The target is the bacterial toxin HicA.

Target sequence: MTEKILGQMRREPTNVRFSALLKVCTQYFGEPRRSGTSHAVFKTPWPGDPRVNIQNDNGKAKAYQVRQVLQAIEKLTESQHAR

Starting nanobody, numbered sequentially along the chain: EVQLQASGGGLVQAGGSLRLSCAASGRTFSIVISAWFRQAPGKEREFVTAIHLALGIASYTDSVKGRFTISRDNAKNTVYLEMNSLKPEDTAVYYCATANQGWGDYATRPSDYNYWGQGTQVTVSS

Predicted complex (target, then binder):
Amino acid sequence: MTEKILGQMRREPTNVRFSALLKVCTQYFGEPRRSGTSHAVFKTPWPGDPRVNIQNDNGKAKAYQVRQVLQAIEKLTESQHAR
Amino acid sequence: EVQLQASGGGLVQAGGSLRLSCAASGRTFSIVISAWFRQAPGKEREFVTAIHLALGIASYTDSVKGRFTISRDNAKNTVYLEMNSLKPEDTAVYYCATANQGWGDYATRPSDYNYWGQGTQVTVSS
């Protein structure tokens, strides 16, 4: 499920539904710090960028935010220790 | 709003194996970390292992490394603990727990977890 959405995010960042991106962000970063029908803001373990903020644009996510989320997931993976 | 059901405990001889399961229900979509803790008689509850469900990255307390393996089946909202080469000192009630926040190595204290199962008894006889 999540891997299918991640593949879509990489291939077509301009064609990702907000609801799908919300699910991905929630699974990686937990429940959003702030959420509404048009916005969701998530905590990250690092200060500053990349931030995980997503916006609903007529049912779609904004492409630059899709790319930011992918960067954040990559950074999250790097921040985890092999144990 | 998350309910956890731990199962699979039992009596086993030293050197034996057991597989524990923890099934989650309710608001499972925001579970980030799943973990196993254990509590032996007269001791405090201690961290055993945790897994970040989306990343699939696991951490283990030193005393179980190489013997225990945590895994997940996200489609079933279930995590497993495969316990091999069991020792009498592994005897304890095993509790699964989940957190909606956290990032791997930081989730080793019981206070880091939001929801807890009732536990399942593991007894290892010599």

All structures and binding outcomes here come from computation, and none from measurement.

The first step combined L55E and S59Y in the binder's CDR2. Leu55 had rested against the target's Tyr28, Leu76, Thr77 and Gln80, while Ser59 had no lasting contact. The modelled interface deteriorated sharply, and the starting design remained the running best. The variant could not be placed reliably. A charged glutamate probably suited this largely nonpolar patch poorly, although it was not tested alone.

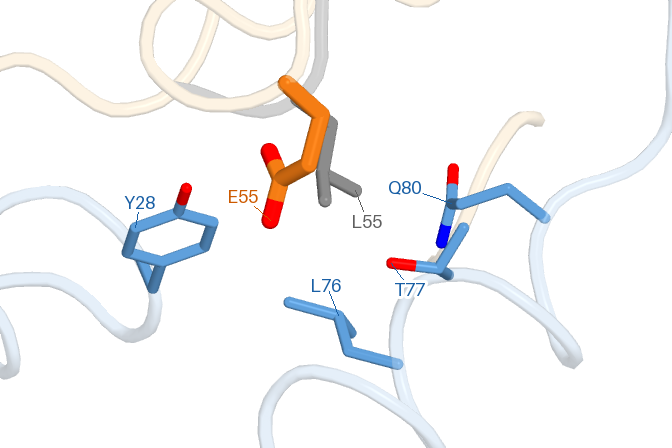
L55E, overlaid on the earlier pose, is shown with Tyr28, Leu76, Thr77 and Gln80, with the old side chain gray, the new one orange and target residues blue. Only one of the repeated predictions is pictured each time, with dashes for its possible hydrogen bonds; the text follows the consensus of the predictions, so the two can differ.

The next step paired A58E with S59Y, at CDR2 positions that had made no steady contact. This was predicted to be damaging and was dropped. Tyr59 lay against the target's Gln80 and hydrogen-bonded to it, while Glu58 found no partner. These contacts did not explain the decline.

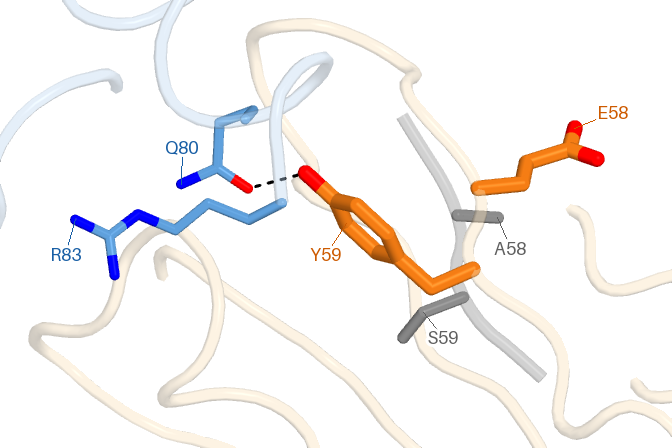
A58E and S59Y are shown near the target's Gln80 and Arg83.

H52D replaced a CDR2 histidine that had leaned on the target's Tyr28 and hydrogen-bonded to its backbone. The substitution was predicted to be severely damaging and was discarded. No dependable binding pose emerged. Aspartate is shorter, negatively charged and has no ring, so it probably could preserve neither the packing nor the hydrogen bond.

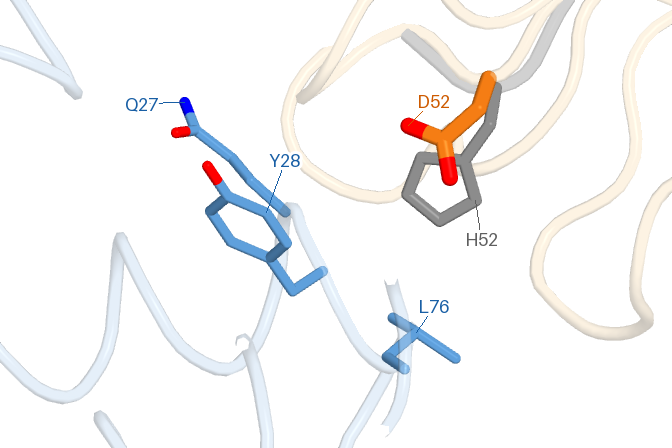
H52D, overlaid on the earlier pose, is shown with the target's Gln27, Tyr28 and Leu76.

In CDR3, Q101R replaced a glutamine that had hydrogen-bonded to the backbone of the target's Glu31. It was predicted to be tolerated, leaving the running best unchanged. Arg101 only grazed the target's Arg33, which suggested that the original hydrogen bond was dispensable.

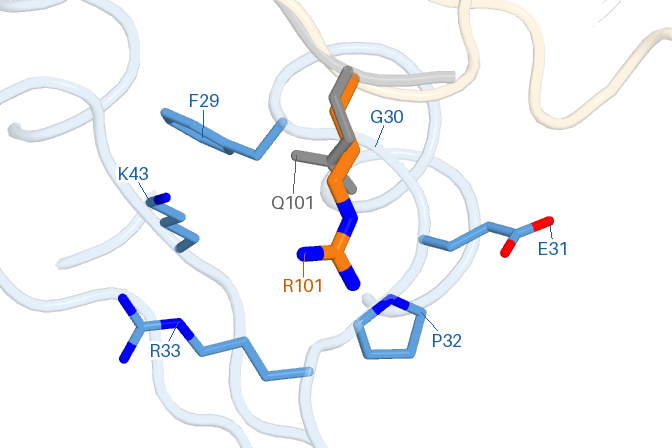
Q101R is shown beside the target's Phe29 to Arg33 and Lys43.

S30N, A58V and S59D came together. Ser30, in CDR1, had touched and hydrogen-bonded to the target's Glu31, whereas Ala58 and Ser59 had no regular partners. The modelled interface deteriorated, and none was kept. The variant's placement was uncertain. Disturbing the serine's hydrogen bond was a plausible cause, but the CDR2 substitutions could also have contributed.

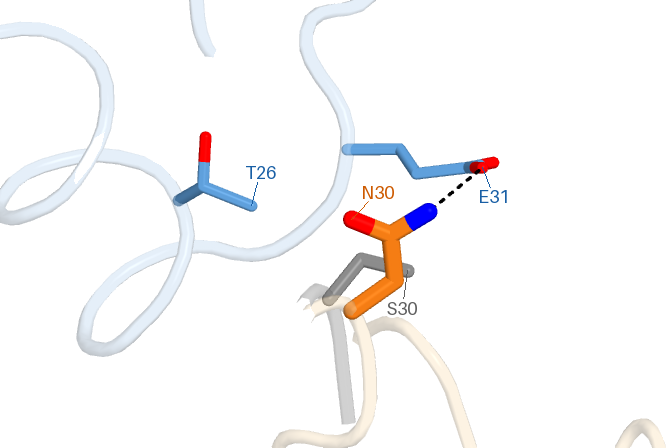
S30N is shown near the target's Thr26 and Glu31.

I33F in CDR1 was then combined with W103L in CDR3. Ile33 had no stable contact, and Trp103 had lain against the target's Lys43, Pro45 and Leu76. The pair was predicted to be advantageous and became the running best. Phe33 reached the target's Gln80, while Leu103 only brushed Pro45, Gln80 and Arg83. The binder's His52 gained contact with Leu76, and its Asn100 and Gly102 formed backbone-to-backbone hydrogen bonds with Glu31 and Phe29, respectively. Removing the bulky tryptophan may have let CDR3 settle closer, although the two effects could not be separated.

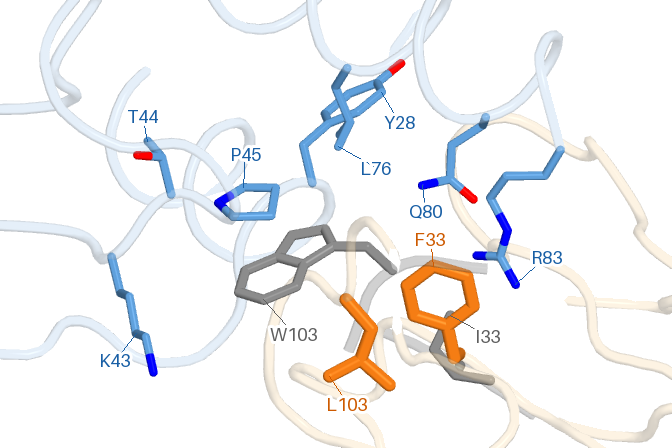
I33F and W103L are shown among the target's Tyr28, Lys43, Pro45, Leu76, Gln80 and Arg83.

D105L altered a CDR3 aspartate that had no consistent target contact. The modelled interface held level, so the substitution was not adopted. Leu105 touched the target's Ser79 and Arg83, and its backbone hydrogen-bonded to Arg83. Additional contacts thus did not guarantee a gain.

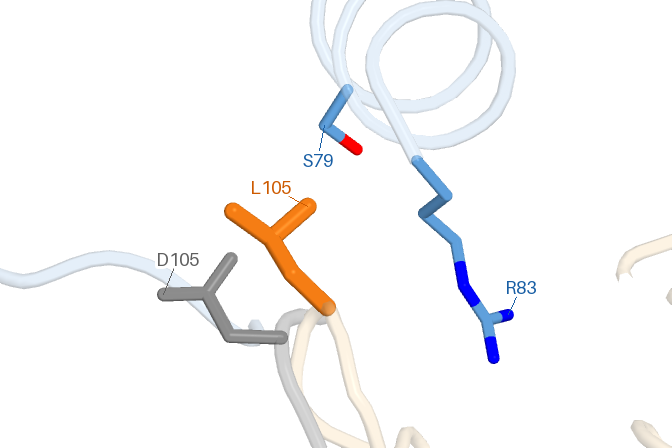
D105L is shown with the target's Ser79 and Arg83.

Q101W and L103S followed in CDR3. In the running best, Gln101 had only skimmed the target's Phe29 and Gly30, and Leu103 had lightly touched Pro45, Gln80 and Arg83. The pair was predicted to be tolerated, without displacing the running best. Trp101 met the target's Lys43, Ser103 had no lasting contact, and the binder's Gly102 lost its backbone bond to Phe29. Gains and losses may have cancelled.

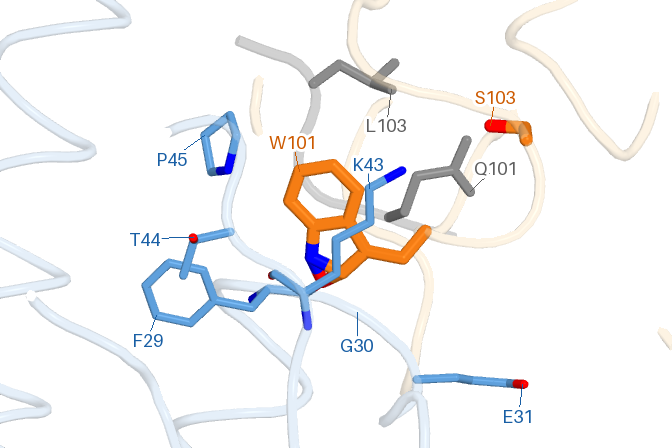
Q101W and L103S are shown near the target's Phe29 to Glu31 and Lys43 to Pro45.

The next step made H52E and L55E in CDR2. Both original residues had contacted the target's Tyr28 and Leu76, with His52 bonding to the Tyr28 backbone and Leu55 also reaching Thr77 and Gln80. A steep deterioration of the modelled interface ruled the pair out. No reliable pose was found. As with the earlier acidic substitutions here, the likely cost was stripping water from carboxylates against a surface with no compensating positive charge.

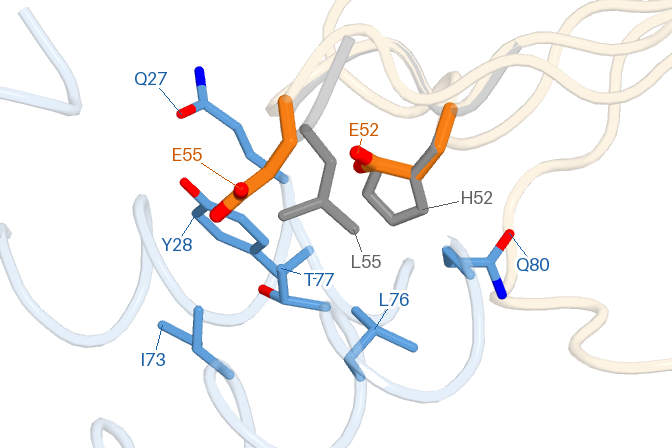
H52E and L55E, overlaid on the earlier pose, are shown with the target's Tyr28, Leu76, Thr77 and Gln80.

F33L, A54H and T108S each changed a different CDR. Phe33 had rested on the target's Gln80 and Ala54 on Gln27 and Tyr28, while Thr108 had no steady partner. Together they were predicted to be highly damaging and were dropped. The model gave no trustworthy arrangement. Histidine may have been too large for the alanine's place, or the phenyl ring may have been missed.

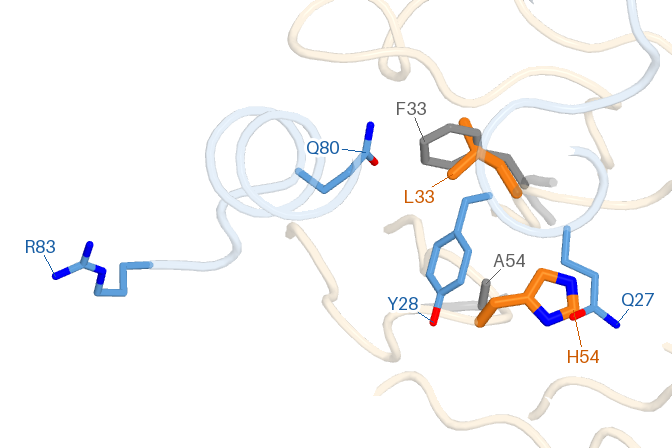
F33L and A54H are shown with the target's Gln27, Tyr28, Gln80 and Arg83.

F33N, on its own, replaced the CDR1 ring lying against the target's Gln80. The modelled interface deteriorated, so Phe33 stayed. Asn33 scarcely reached Gln80, and the binder's Asn100 lost its backbone bond to Glu31, although His52 gained contact with Gln80 and Gln101 with Lys43. A broad ring probably covered the glutamine better than a short polar side chain could.

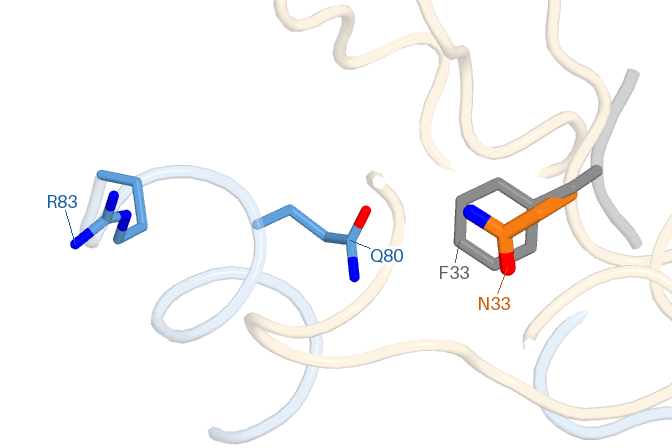
F33N is shown near the target's Gln80 and Arg83.

S30D in CDR1 was tried with N100P and Q101N in CDR3. Ser30 and the Asn100 backbone had both hydrogen-bonded to the target's Glu31, and Gln101 had grazed Phe29 and Gly30. The combination was predicted to be strongly damaging and was rejected. The binder had no well-defined position. Aspartate could have repelled Glu31, and proline, which lacks a backbone NH and restricts the chain, could have broken the backbone pairing.

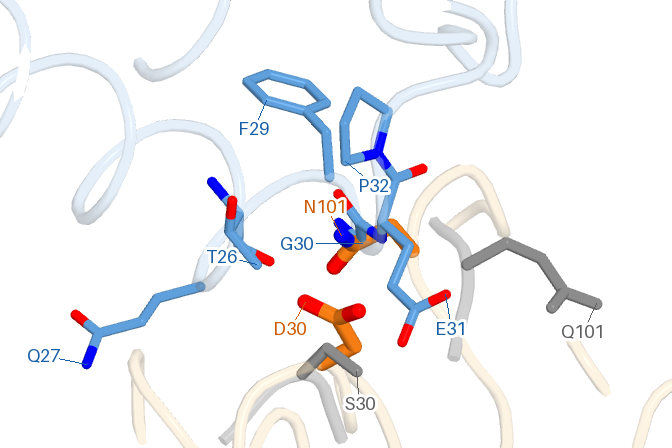
S30D and Q101N, overlaid on the earlier pose, are shown near the target's Thr26, Gln27 and Phe29 to Pro32.

G102V added a side chain to a CDR3 residue whose backbone had hydrogen-bonded to that of the target's Phe29. The modelled interface improved, making this the running best. Val102 kept the bond and nestled against Phe29, Thr44 and Pro45. Its compact nonpolar side chain probably filled space that glycine had left empty.

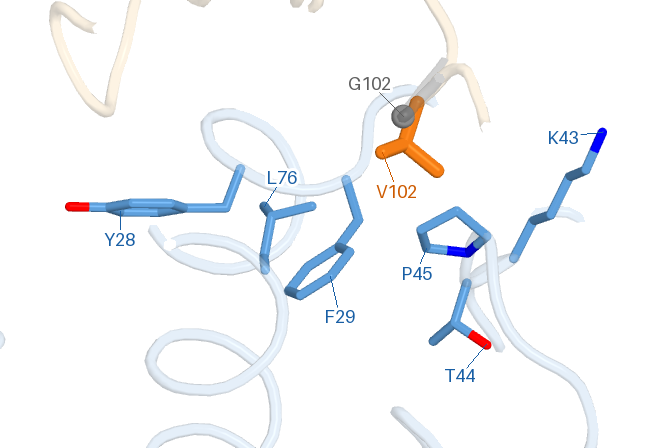
G102V is shown among the target's Tyr28, Phe29, Lys43, Thr44, Pro45 and Leu76.

I57M in CDR2 accompanied G104I and Y106F in CDR3. Ile57 had contacted the target's Thr77, Gln80 and His81. Gly104 and Tyr106 had both brushed Arg83, the glycine also touching Pro45 lightly. The set was predicted to be damaging and was not kept. Met57 retained the same partners, Ile104 met Pro45 and made a backbone hydrogen bond to Gln80, and Phe106 lay on Gln80. However, the binder's Phe33 lost Gln80, and Val102 lost Thr44 and its bond to Phe29. An altered CDR3 may have displaced more useful contacts.

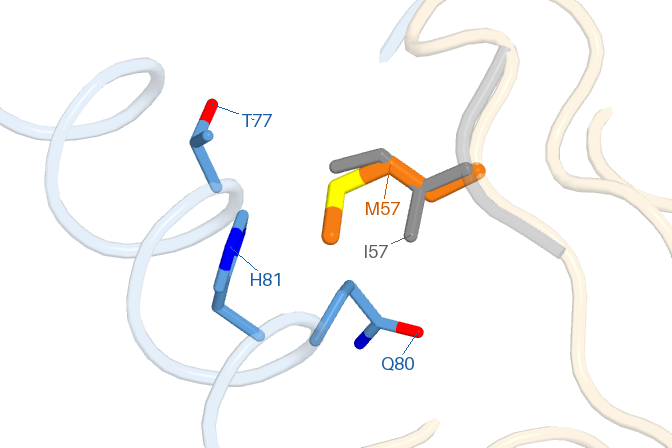
I57M is shown with the target's Thr77, Gln80 and His81.

V102Y enlarged the CDR3 residue that had fitted against the target's Phe29, Thr44 and Pro45 and bonded to the Phe29 backbone. The modelled interface deteriorated greatly, and valine was retained. Tyr102 lay instead against Pro45, Leu76 and Gln80, hydrogen-bonding to Gln80, and the binder's Asp105 gained a salt bridge with Arg83. Meanwhile, Ser30 lost its bond to Glu31, Phe33 lost Gln80 and His52 lost Leu76. Tyrosine was apparently too large for the valine's space and crowded out its neighbours.

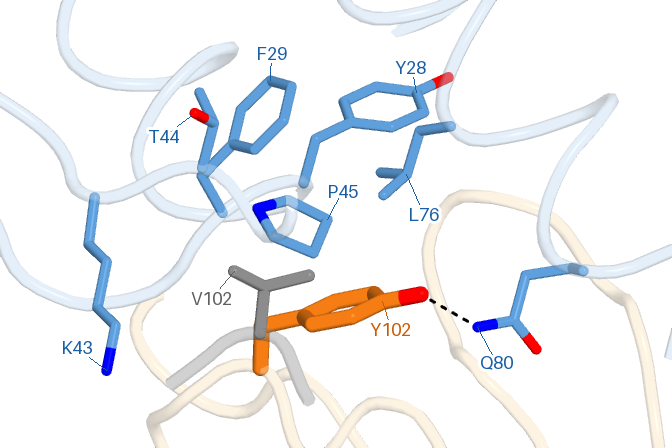
V102Y is shown among the target's Phe29, Thr44, Pro45, Leu76 and Gln80.

N100T, D105L and Y106Q were made together in CDR3. Asn100 had paired backbones with the target's Glu31, while Asp105 and Tyr106 had only skimmed Arg83. Predicted to be advantageous, the combination became the running best. Thr100 kept the backbone bond. Leu105 settled against Pro45, Trp46 and Ser79, its backbone bonding to Gln80, and Gln106 hydrogen-bonded to the Ser79 backbone. The binder's Val32 gained contact with Phe29 and Leu103 with Lys43, while Leu55 lost Gln80 and Val102 lost Thr44 and its bond to Phe29. Since D105L alone had been neutral in an earlier design, any benefit from it probably depended on the surrounding substitutions.

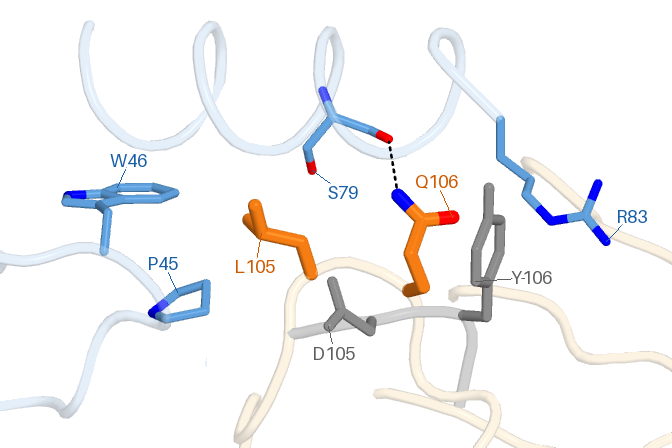
D105L and Y106Q are shown with the target's Pro45, Trp46, Ser79 and Arg83.

This design was the overall best. It carried I33F, N100T, G102V, W103L, D105L and Y106Q, and its confidently modelled interface was greatly improved over the start.

Final sequence: EVQLQASGGGLVQAGGSLRLSCAASGRTFSIVFSAWFRQAPGKEREFVTAIHLALGIASYTDSVKGRFTISRDNAKNTVYLEMNSLKPEDTAVYYCATATQVLGLQATRPSDYNYWGQGTQVTVSS

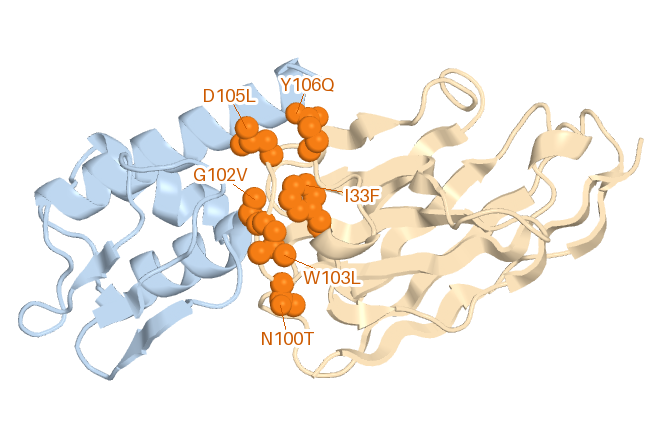
The final complex is shown with the target pale blue, the binder pale orange and side chains differing from the start as orange spheres.

The predictions favored a binder that covered the target's helical surface around Tyr28, Leu76 and Gln80 with uncharged side chains. His52 supplied a ring and a hydrogen bond, flanked by small Ala54 and nonpolar Leu55 and Ile57, while aromatic Phe33 covered Gln80. The target's Glu31 was met by the binder's Ser30 hydroxyl, Thr100 backbone and an Arg27 salt bridge. In CDR3, the predictions favored compact, nonpolar Val102 against Phe29 and Pro45 and, in combination, Leu105 against Pro45 and Trp46 with polar Gln106 at Ser79. Binder positions 101 and 103 appeared more permissive.

The predictions argued against acidic residues at binder positions 52 and 55, a small polar residue at 33 and a large aromatic at 102. Less certainly, they discouraged aspartate at 30, bulk at 54 and proline at 100.